# Designing an antibody Fv against an HPt domain-containing protein

The target is an HPt domain-containing protein from Candidatus Moranbacteria bacterium CG23_combo_of_CG06-09_8_20_14_all_35_22.

Target sequence: MNKKEKLSEIIRNSTLNDFDKNMWFVFIQSVNDEQIIPLLELLREDTTENLEIITHNLKQKIKLAGNNHLKNAQEIVDEELKIIEEKLSKE

Starting Fv, with VH and VL each numbered sequentially: VH: QVQLQQWGAGLLKPSETLSLTCGVYGESLSDYFWSWVRQPPGKRLEWIGEISSSGRTNYHPSLKSRVTISLDMSKNQFSLNLTSVTAADTAVYFCARLDVSLGNAFDPWGQGTLVTVSS VL: DIQMTQSPSFVSASVGDRVTITCRASQGINIFLAWYQQKPGKAPKLVIYAASNLQSGVPSRFSGSGSGTEFTLTISSLQPEDFATYYCQHGGLPPSFGQGTKLEIK

This is the structural model for those sequences.
């Protein structure tokens, strides 16, 4: 199972609602393997809380990007992954 | 080669509980979502719900109040209970494995069980 | 819920014909689209997964394409054993199936 498939499994097995899960299934294809590694590490430590936070932040950024036409899906993913990497490095 | 075989009673009266079991052969239950799908006569396939090896379930919203899917790791089996059946629940019921590595497709399927709810 | 609509509902074709069946999703589902073949009295059989991947053991005359909301299943040279009903399915939640396309061989 590759990293995108592992993330998809975590999403499907989570407590997120169907709308958020379906958003993730679409969004996963925009994320390359280097971007997925820190996300998978964070989710393995505390899947429920971390997934809810990341999902909320992604939804807000998607809404803002759509309203302003300033960012594409890849840029939004890159910003969230940078925040995650900074969080992991402070452990 | 993974194979699914299913069994359970096929003739029910209204208000009874439908109970079906699916045995999984040739692989463990881990890393998959174990699903029930039904097909009313002449109609499209309808997903009922699923259970993962961790015990987490997802149910179709229209059936959620009547459905329980359970997992028995020691027997390598999973089951469906659908309460308070009516004629609208008459269908062929399939168990199936949902595979994330196949883009959330179903493979393999059980052989199907015709469940008829009499009047 | 995501609705899956197939067209056409019925195809009558001859052996050797090229047949194309279309599936449309009510919202984007990326590549999470599967195609199944179902013969009377039998369970569905997976033909195509993740929009374009041929399942093991399925003849190479079957192919799938599409992403987002529009998907096609193509049989490049129809054979007598291809008589069946074909269903598309999205793999999100809740999963749902198209209404089916019945393919008859003339």
């Amino acid at each position: 199972m590759n990293k995108k498939e592992k993330l998809s499994e975590i999403i499907r097995n989570s407590t997120l609602n169907d709308f958020d899960k379906n958003m993730w299934f679409v969004f996963i294809q925009s994320v390359n393997d280097e971007q997925i590694i820190p996300l998978l590490e964070l989710l393995r430590e505390d899947t429920t809380e971390n997934l809810e936070i990341i999902t909320h932040n992604l939804k807000q950024k998607i809404k803002l990007a759509g309203n302003n036409h300033l960012k594409n899906a890849q840029e939004i993913v890159d910003e969230e992954l940078k925040i995650i990497e900074e969080k992991l490095s402070k452990e | 080669q993974v194979q699914l075989q299913q069994w359970g009673a096929g003739l029910l009266k209204p208000s009874e509980t439908l109970s079906l079991t699916c045995g999984v052969y040739g692989e463990s239950l881990s890393d998959y979502f174990w699903s029930w799908v039904r097909q009313p006569p002449g109609k499209r396939l309808e997903w009922i719900g699923e259970i993962s090896s961790s015990g987490r379930t997802n149910y179709h919203p229209s059936l959620k109040s009547r459905v329980t899917i359970s997992l028995d790791m020691s027997k390598n089996q999973f089951s469906l209970n659908l309460t308070s059946v009516t004629a609208a629940d008459t269908a062929v019921y399939f168990c199936a494995r949902l595979d994330v590595s196949l883009g959330n497709a179903f493979d393999p399927w059980g052989q199907g069980t015709l469940v008829t709810v009499s009047s | 819920d995501i609705q899956m609509t197939q067209s056409p509902s019925f195809v009558s074709a001859s052996v050797g014909d090229r047949v194309t069946i279309t599936c449309r999703a009510s919202q984007g589902i990326n590549i999470f689209l599967a195609w199944y073949q179902q013969k009377p009295g039998k369970a569905p059989k997976l033909v195509i997964y993740a929009a374009s991947n041929l399942q093991s053991g399925v003849p190479s005359r079957f192919s799938g394409s599409g992403s987002g909301t529009e998907f096609t299943l193509t049989i490049s040279s129809l054979q007598p054993e291809d008589f069946a009903t074909y269903y598309c399915q999205h793999g999100g939640l809740p999963p749902s199936f198209g209404q089916g396309t019945k393919l008859e061989i003339k």

All structures and binding changes described here are computed predictions, not measurements.

## Variant 1: VL Pro94 to His

With VL Pro94 replaced by His, predicted binding drops sharply. The proline, in CDR-L3, only grazes target Asp18, yet the histidine variant has no reliably modelled pose. Proline restricts the backbone, so its value may lie in shaping the loop. The starting design remains the incumbent, the best design so far.

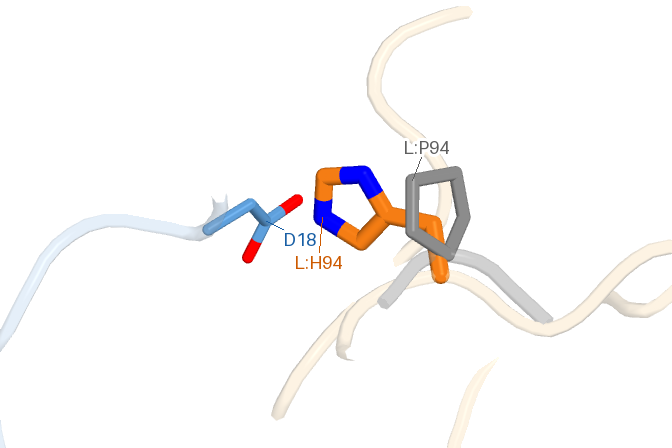
VL Pro94 to His near target Asp18, with the variant overlaid on the earlier pose and the old side chain gray, the new one orange and target residues blue. Each close-up shows one of several predicted models, with close polar atoms joined by dashes; the description keeps to bonds found in a majority of the models.

## Variant 2: VL Phe32 to Gln

Carrying VL Phe32 to Gln, the binder is expected to attach less firmly. In CDR-L1, the phenylalanine rests against target Phe25. The glutamine variant docks differently, with the new residue brushing target Thr47 and Thr48. A flexible amide is probably a poor substitute where two aromatic rings meet, and Phe32 stays.

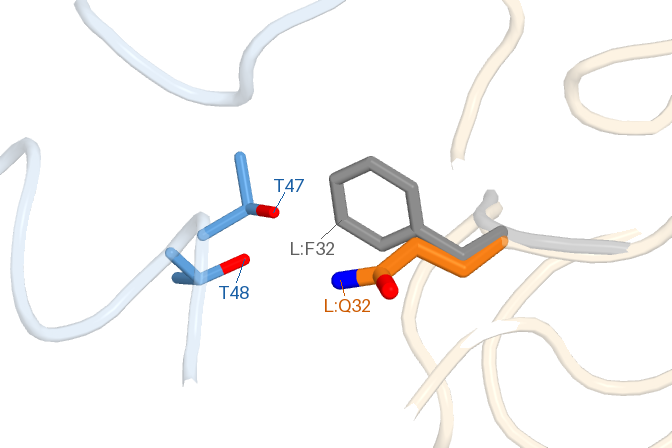
VL Phe32 to Gln near target Thr47 and Thr48, with the old binder overlaid on the new pose.

## Variant 3: VH Asn104 to Ile

Consider VH Asn104 to Ile, in CDR-H3. Predicted affinity is greatly lowered. The asparagine lies at the edge of contact with target Ser8, Arg12 and Phe25, whereas isoleucine yields no dependable pose. A branched hydrocarbon may be ill suited beside the charged arginine. The incumbent stands.

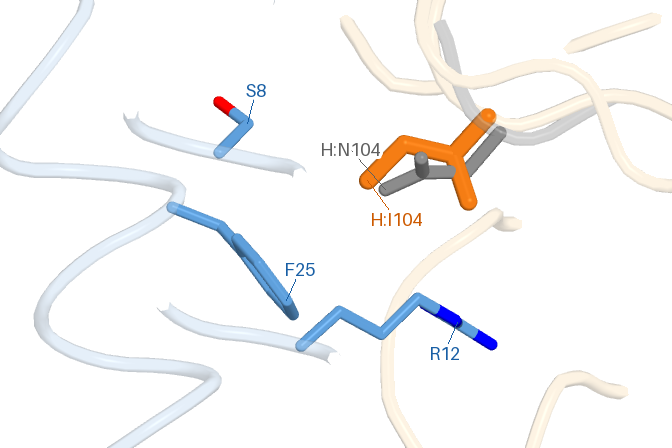
VH Asn104 to Ile, shown with target Ser8, Arg12 and Phe25.

## Variant 4: VL Gly91 to Thr

Set against the incumbent, the VL Gly91 to Thr variant is predicted to bind tighter. The glycine, in CDR-L3, makes a backbone hydrogen bond to target Arg12, which the threonine only skims.

The gains appear elsewhere. VL Phe32 now packs against target Val26, and VL Leu93 against target Phe25. VH Asn58 exchanges its hydrogen bonds to target Lys21 and the Arg12 backbone for one to Asp18, while VL Asn30 loses its packing on target Gln29. Threonine, being less flexible than glycine, may settle the loop into a better fit. This variant becomes the incumbent.

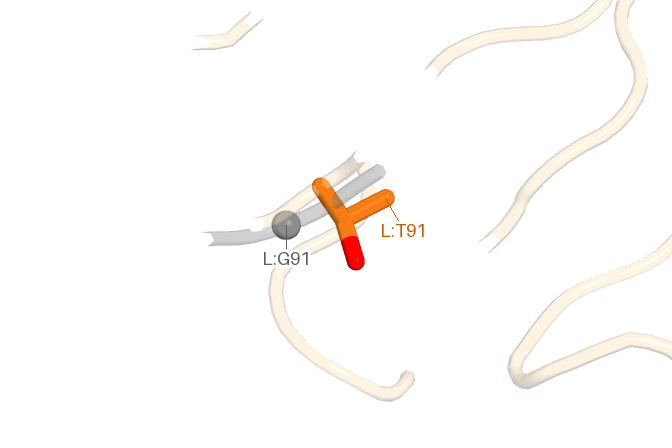
VL Gly91 to Thr, with no target residue near enough to be drawn.

## Variant 5: VL Phe32 to Tyr

For VL Phe32 to Tyr, modelled binding deteriorates severely. The incumbent's phenylalanine lies against target Phe25, Val26 and Gln29, but the tyrosine ends up on target Thr47 in a different pose. Aromaticity alone is evidently not enough. Together with the glutamine result, this suggests that the largely nonpolar patch disfavors a polar tip. Phe32 is retained.

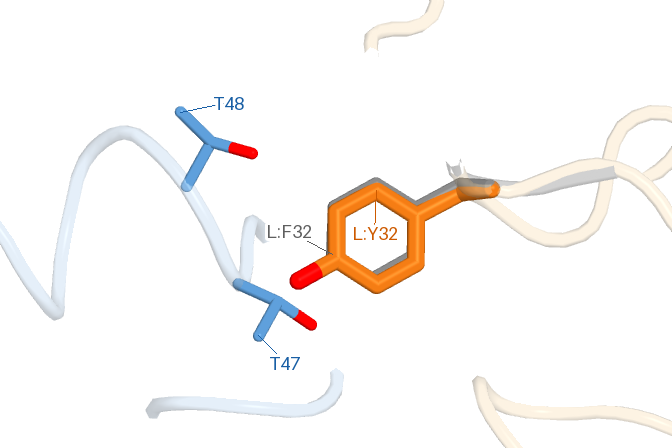
VL Phe32 to Tyr near target Thr47 and Thr48, with the old binder overlaid on the new pose.

## Variant 6: VL Leu93 to Phe

With VL Leu93 to Phe, the binder forms a much weaker predicted interaction than the incumbent does. Both side chains pack from CDR-L3 against target Arg12, Asp18, Lys21 and Phe25, and both residues keep a backbone hydrogen bond to target Asn22. VH Asn58, however, loses its hydrogen bond to target Asp18. The ring may crowd the site, although the contacts hardly explain so large a decline. Leu93 stays.

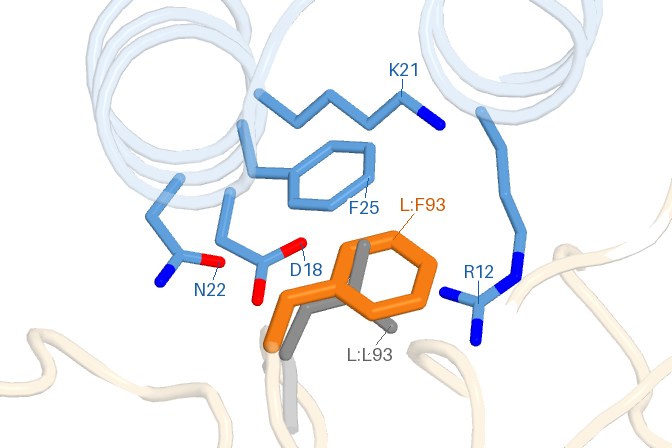
VL Leu93 to Phe among target Arg12, Asp18, Lys21, Asn22 and Phe25.

## Variant 7: VH Leu98 to Gln

Given VH Leu98 to Gln, computed binding falls steeply. This CDR-H3 leucine packs against target Arg12, and with glutamine the complex cannot be placed with confidence. Arginine has a hydrocarbon stem and a flat head that can both rest on nonpolar neighbors, so leucine plausibly gives support that an amide does not. The replacement is discarded.

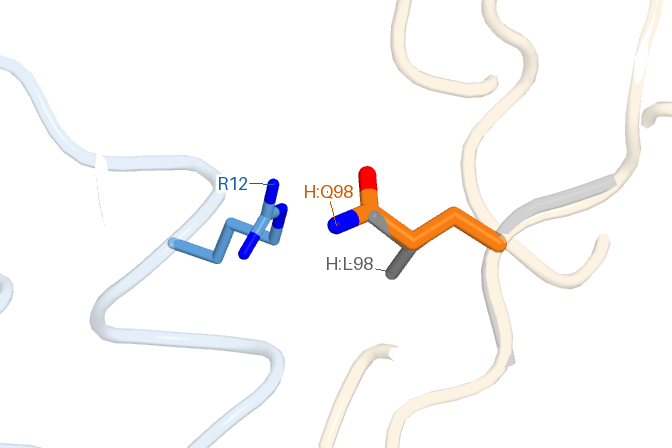
VH Leu98 to Gln beside target Arg12, with the variant overlaid on the earlier pose.

## Variant 8: VH Asn104 to Glu

Carrying VH Asn104 to Glu, the binder is predicted to attach about as firmly as the incumbent. Asparagine makes only glancing contact with target Arg12 and Phe25, while glutamate forms a salt bridge with Arg12. That arginine already pairs with VH Glu50, so a second acid may barely repay the cost of shedding its water. The position seems to accept polar residues more readily than isoleucine. Asn104 remains.

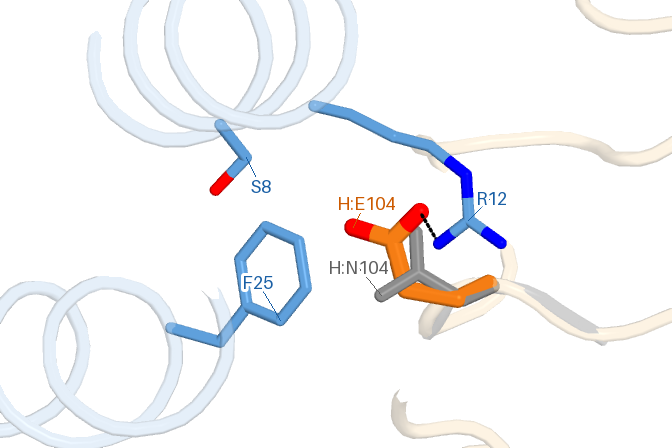
VH Asn104 to Glu, shown with target Ser8, Arg12 and Phe25.

## Variant 9: VL Gly92 to Leu

Consider VL Gly92 to Leu, in CDR-L3. Predicted affinity is raised. Glycine scarcely reaches target Asn22, whereas leucine packs against both Asn22 and Phe25. The side chain probably fills vacant space and extends the hydrophobic contact around the target's ring. Elsewhere, a close approach of like charges between VH Asp31 and target Glu9 disappears, which may also help. The new incumbent carries both VL Thr91 and Leu92.

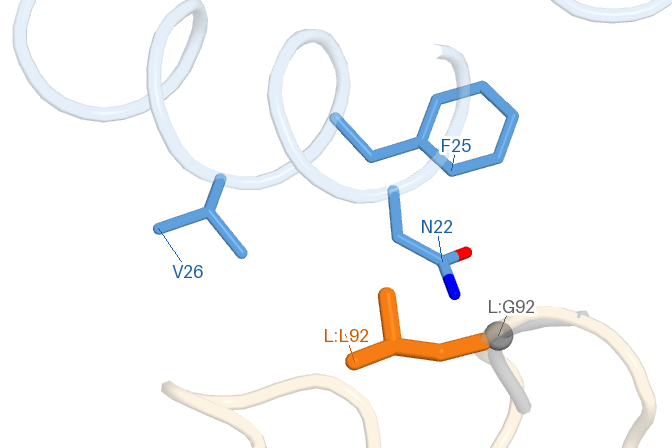
VL Gly92 to Leu beside target Asn22, Phe25 and Val26.

## Variant 10: VL Leu93 to Glu

Compared with the incumbent, the VL Leu93 to Glu variant is expected to bind far more weakly. Leucine nestles among target Arg12, Asp18, Lys21 and Phe25. The glutamate variant adopts another pose, in which the new residue just reaches target Lys63 and Asn67. Despite its two basic residues, the original site appears to need nonpolar packing, and Asp18 could repel an acid. Since phenylalanine also fares badly, size and shape probably matter too. Leu93 is kept.

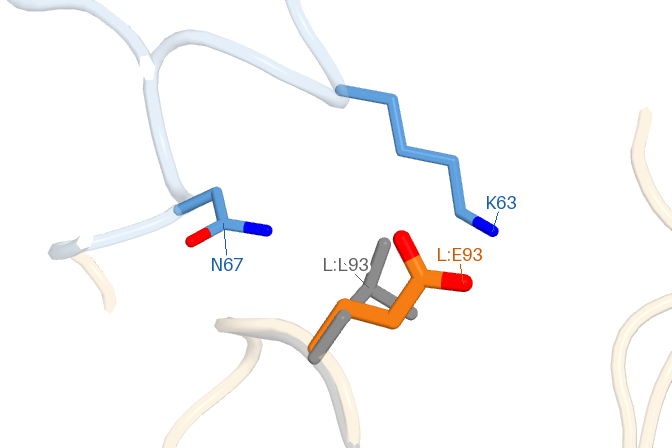
VL Leu93 to Glu near target Lys63 and Asn67, with the old binder overlaid on the new pose.

## Variant 11: VH Ser52 to Ala

For VH Ser52 to Ala, predicted binding is essentially unchanged. The CDR-H2 serine hydrogen-bonds to target Asn13, while alanine lacks the hydroxyl and makes only slight contact. VH Ser54 and Arg56 also bond to Asn13 in this interface, which may make one partner dispensable. With nothing gained, Ser52 stays.

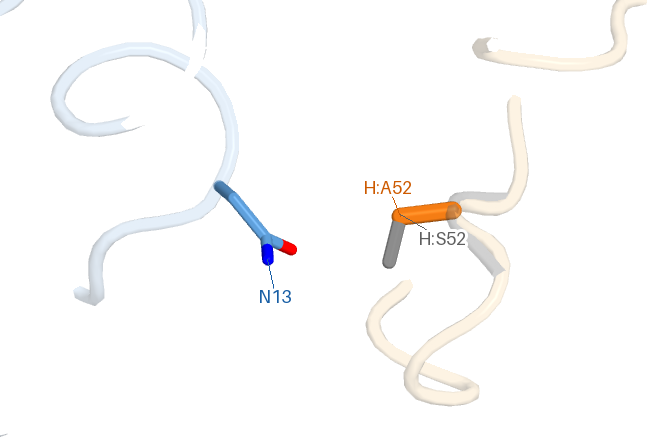
VH Ser52 to Ala next to target Asn13.

## Variant 12: VL Asn30 to His

With VL Asn30 to His, the modelled interaction roughly matches that of the incumbent. Asparagine, in CDR-L1, packs against target Val26, and the larger histidine reaches Gln29 as well. The added contact may be too exposed to contribute much. The replacement is not carried forward.

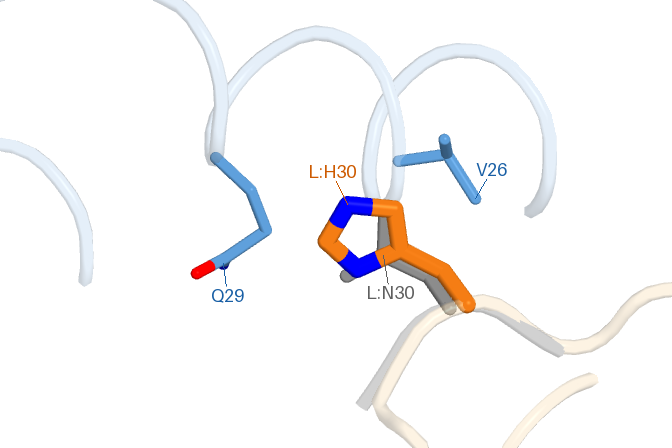
VL Asn30 to His beside target Val26 and Gln29.

## Variant 13: VH Glu50 to Lys

Given VH Glu50 to Lys, predicted binding drops drastically. The CDR-H2 glutamate forms a salt bridge with target Arg12, and the lysine variant has no credible pose. Reversing the charge probably does double harm, removing the arginine's partner and placing another positive group beside it. Glu50 is retained.

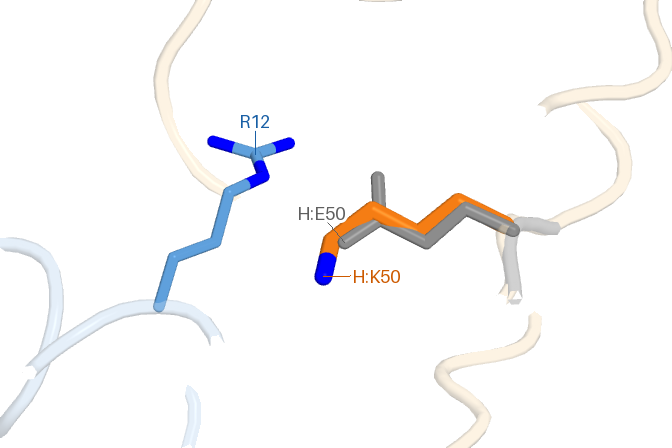
VH Glu50 to Lys near target Arg12, with the variant overlaid on the earlier pose.

## Variant 14: VH Ser101 to Pro

Carrying VH Ser101 to Pro, the binder is expected to hold the target with about equal firmness. The CDR-H3 serine brushes target Glu5, while proline packs against Met1 and Glu5. The loop seems to accommodate the ring, but contact with the target's N-terminus, which may be mobile, brings no evident benefit. The incumbent stands.

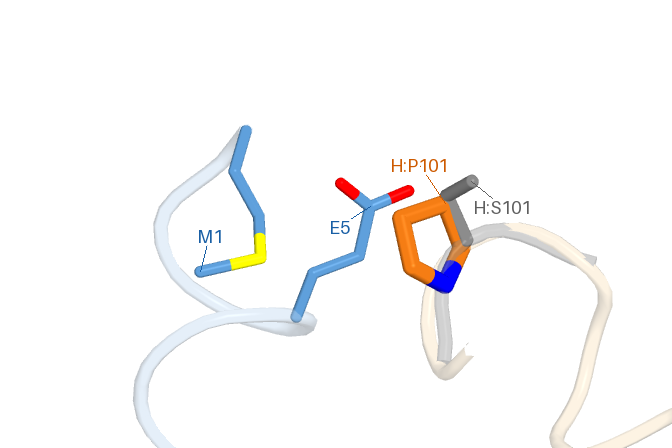
VH Ser101 to Pro beside target Met1 and Glu5.

## Variant 15: VL Pro94 to Arg

Consider VL Pro94 to Arg. Computed affinity is markedly lowered. Where proline hardly meets target Asp18, arginine forms a salt bridge with it, but VH Val100 loses its packing against target Glu9. As with histidine, the likely cost is the loss of proline's compact, rigid shape, which an attractive charge pair does not offset. Pro94 stays.

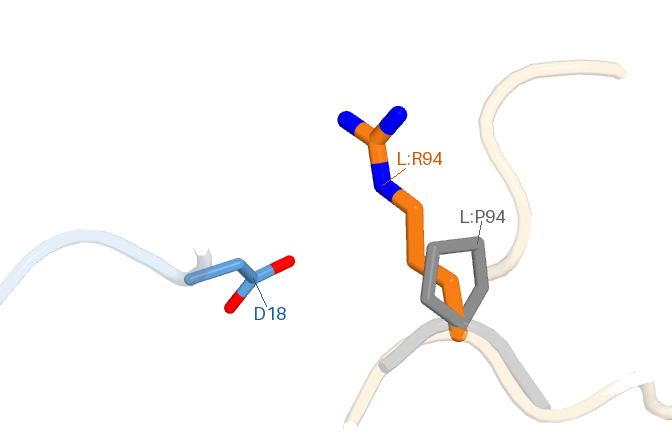
VL Pro94 to Arg near target Asp18, with the old binder overlaid on the new pose.

## Variant 16: VH Ser101 to His

The VH Ser101 to His variant and the incumbent are predicted to bind about the same. In place of serine's slight contact with target Glu5, histidine packs against Met1 and Glu5 and hydrogen-bonds to Glu5. Three quite different side chains thus perform alike, suggesting a peripheral position where water competes well for hydrogen bonds. Ser101 remains.

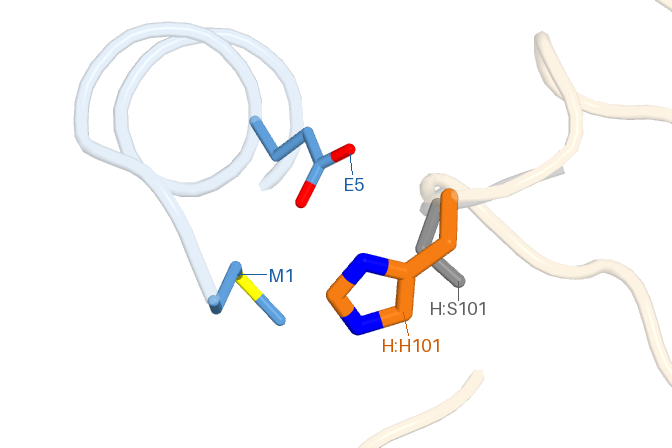
VH Ser101 to His beside target Met1 and Glu5.

## Variant 17: VH Asp31 to Gly

For VH Asp31 to Gly, modelled binding holds roughly steady. Either residue at this CDR-H1 position only grazes target Glu9. The two acids are already farther apart in the incumbent than at the start, so there is probably little repulsion left to relieve. Asp31 is kept.

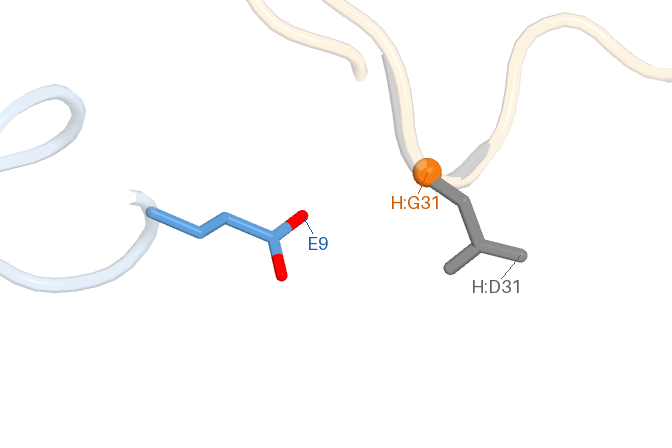
VH Asp31 to Gly near target Glu9.

## What the target wants from a binder

The best design is variant 9, which combines VL Gly91 to Thr with VL Gly92 to Leu. It has a confidently modelled interface and is predicted to bind far better than the starting Fv.

Final sequence: VH: QVQLQQWGAGLLKPSETLSLTCGVYGESLSDYFWSWVRQPPGKRLEWIGEISSSGRTNYHPSLKSRVTISLDMSKNQFSLNLTSVTAADTAVYFCARLDVSLGNAFDPWGQGTLVTVSS VL: DIQMTQSPSFVSASVGDRVTITCRASQGINIFLAWYQQKPGKAPKLVIYAASNLQSGVPSRFSGSGSGTEFTLTISSLQPEDFATYYCQHTLLPPSFGQGTKLEIK

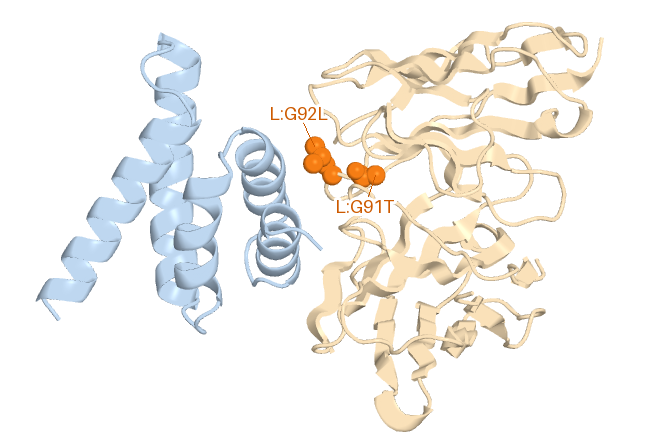
The final complex, with the target pale blue, the binder pale orange and the side chains that differ from the start as orange spheres.

The predictions favor a binder built around two target residues, Arg12 and Phe25. Arg12 calls for an acid at VH 50 and nonpolar support from VH Leu98, with VH Phe33 also packing against it. Phe25 and its neighbors call for phenylalanine at VL 32 and leucines at VL 92 and 93. Threonine is preferred to glycine at VL 91, and proline is favored at VL 94, both probably for their effect on loop shape.

Around this core, VH Ser54 and Arg56 hydrogen-bond to target Asn13, VH Asn58 bonds to target Asp18, and VH Val100 packs against target Glu5 and Glu9, although none is tested by replacement. VH 31, 52 and 101 and VL 30 tolerate the changes tried without gaining from them, and VH 104 accepts asparagine or glutamate.

The predictions argue against a positive charge at VH 50, isoleucine at VH 104, polar groups at VL 32 or VH 98, an acid or aromatic ring at VL 93, and bulky substitutes for VL Pro94. They give no reward for the added salt bridges or peripheral contacts, and favor instead a close nonpolar fit around target Phe25 with the Arg12 charge pair left intact.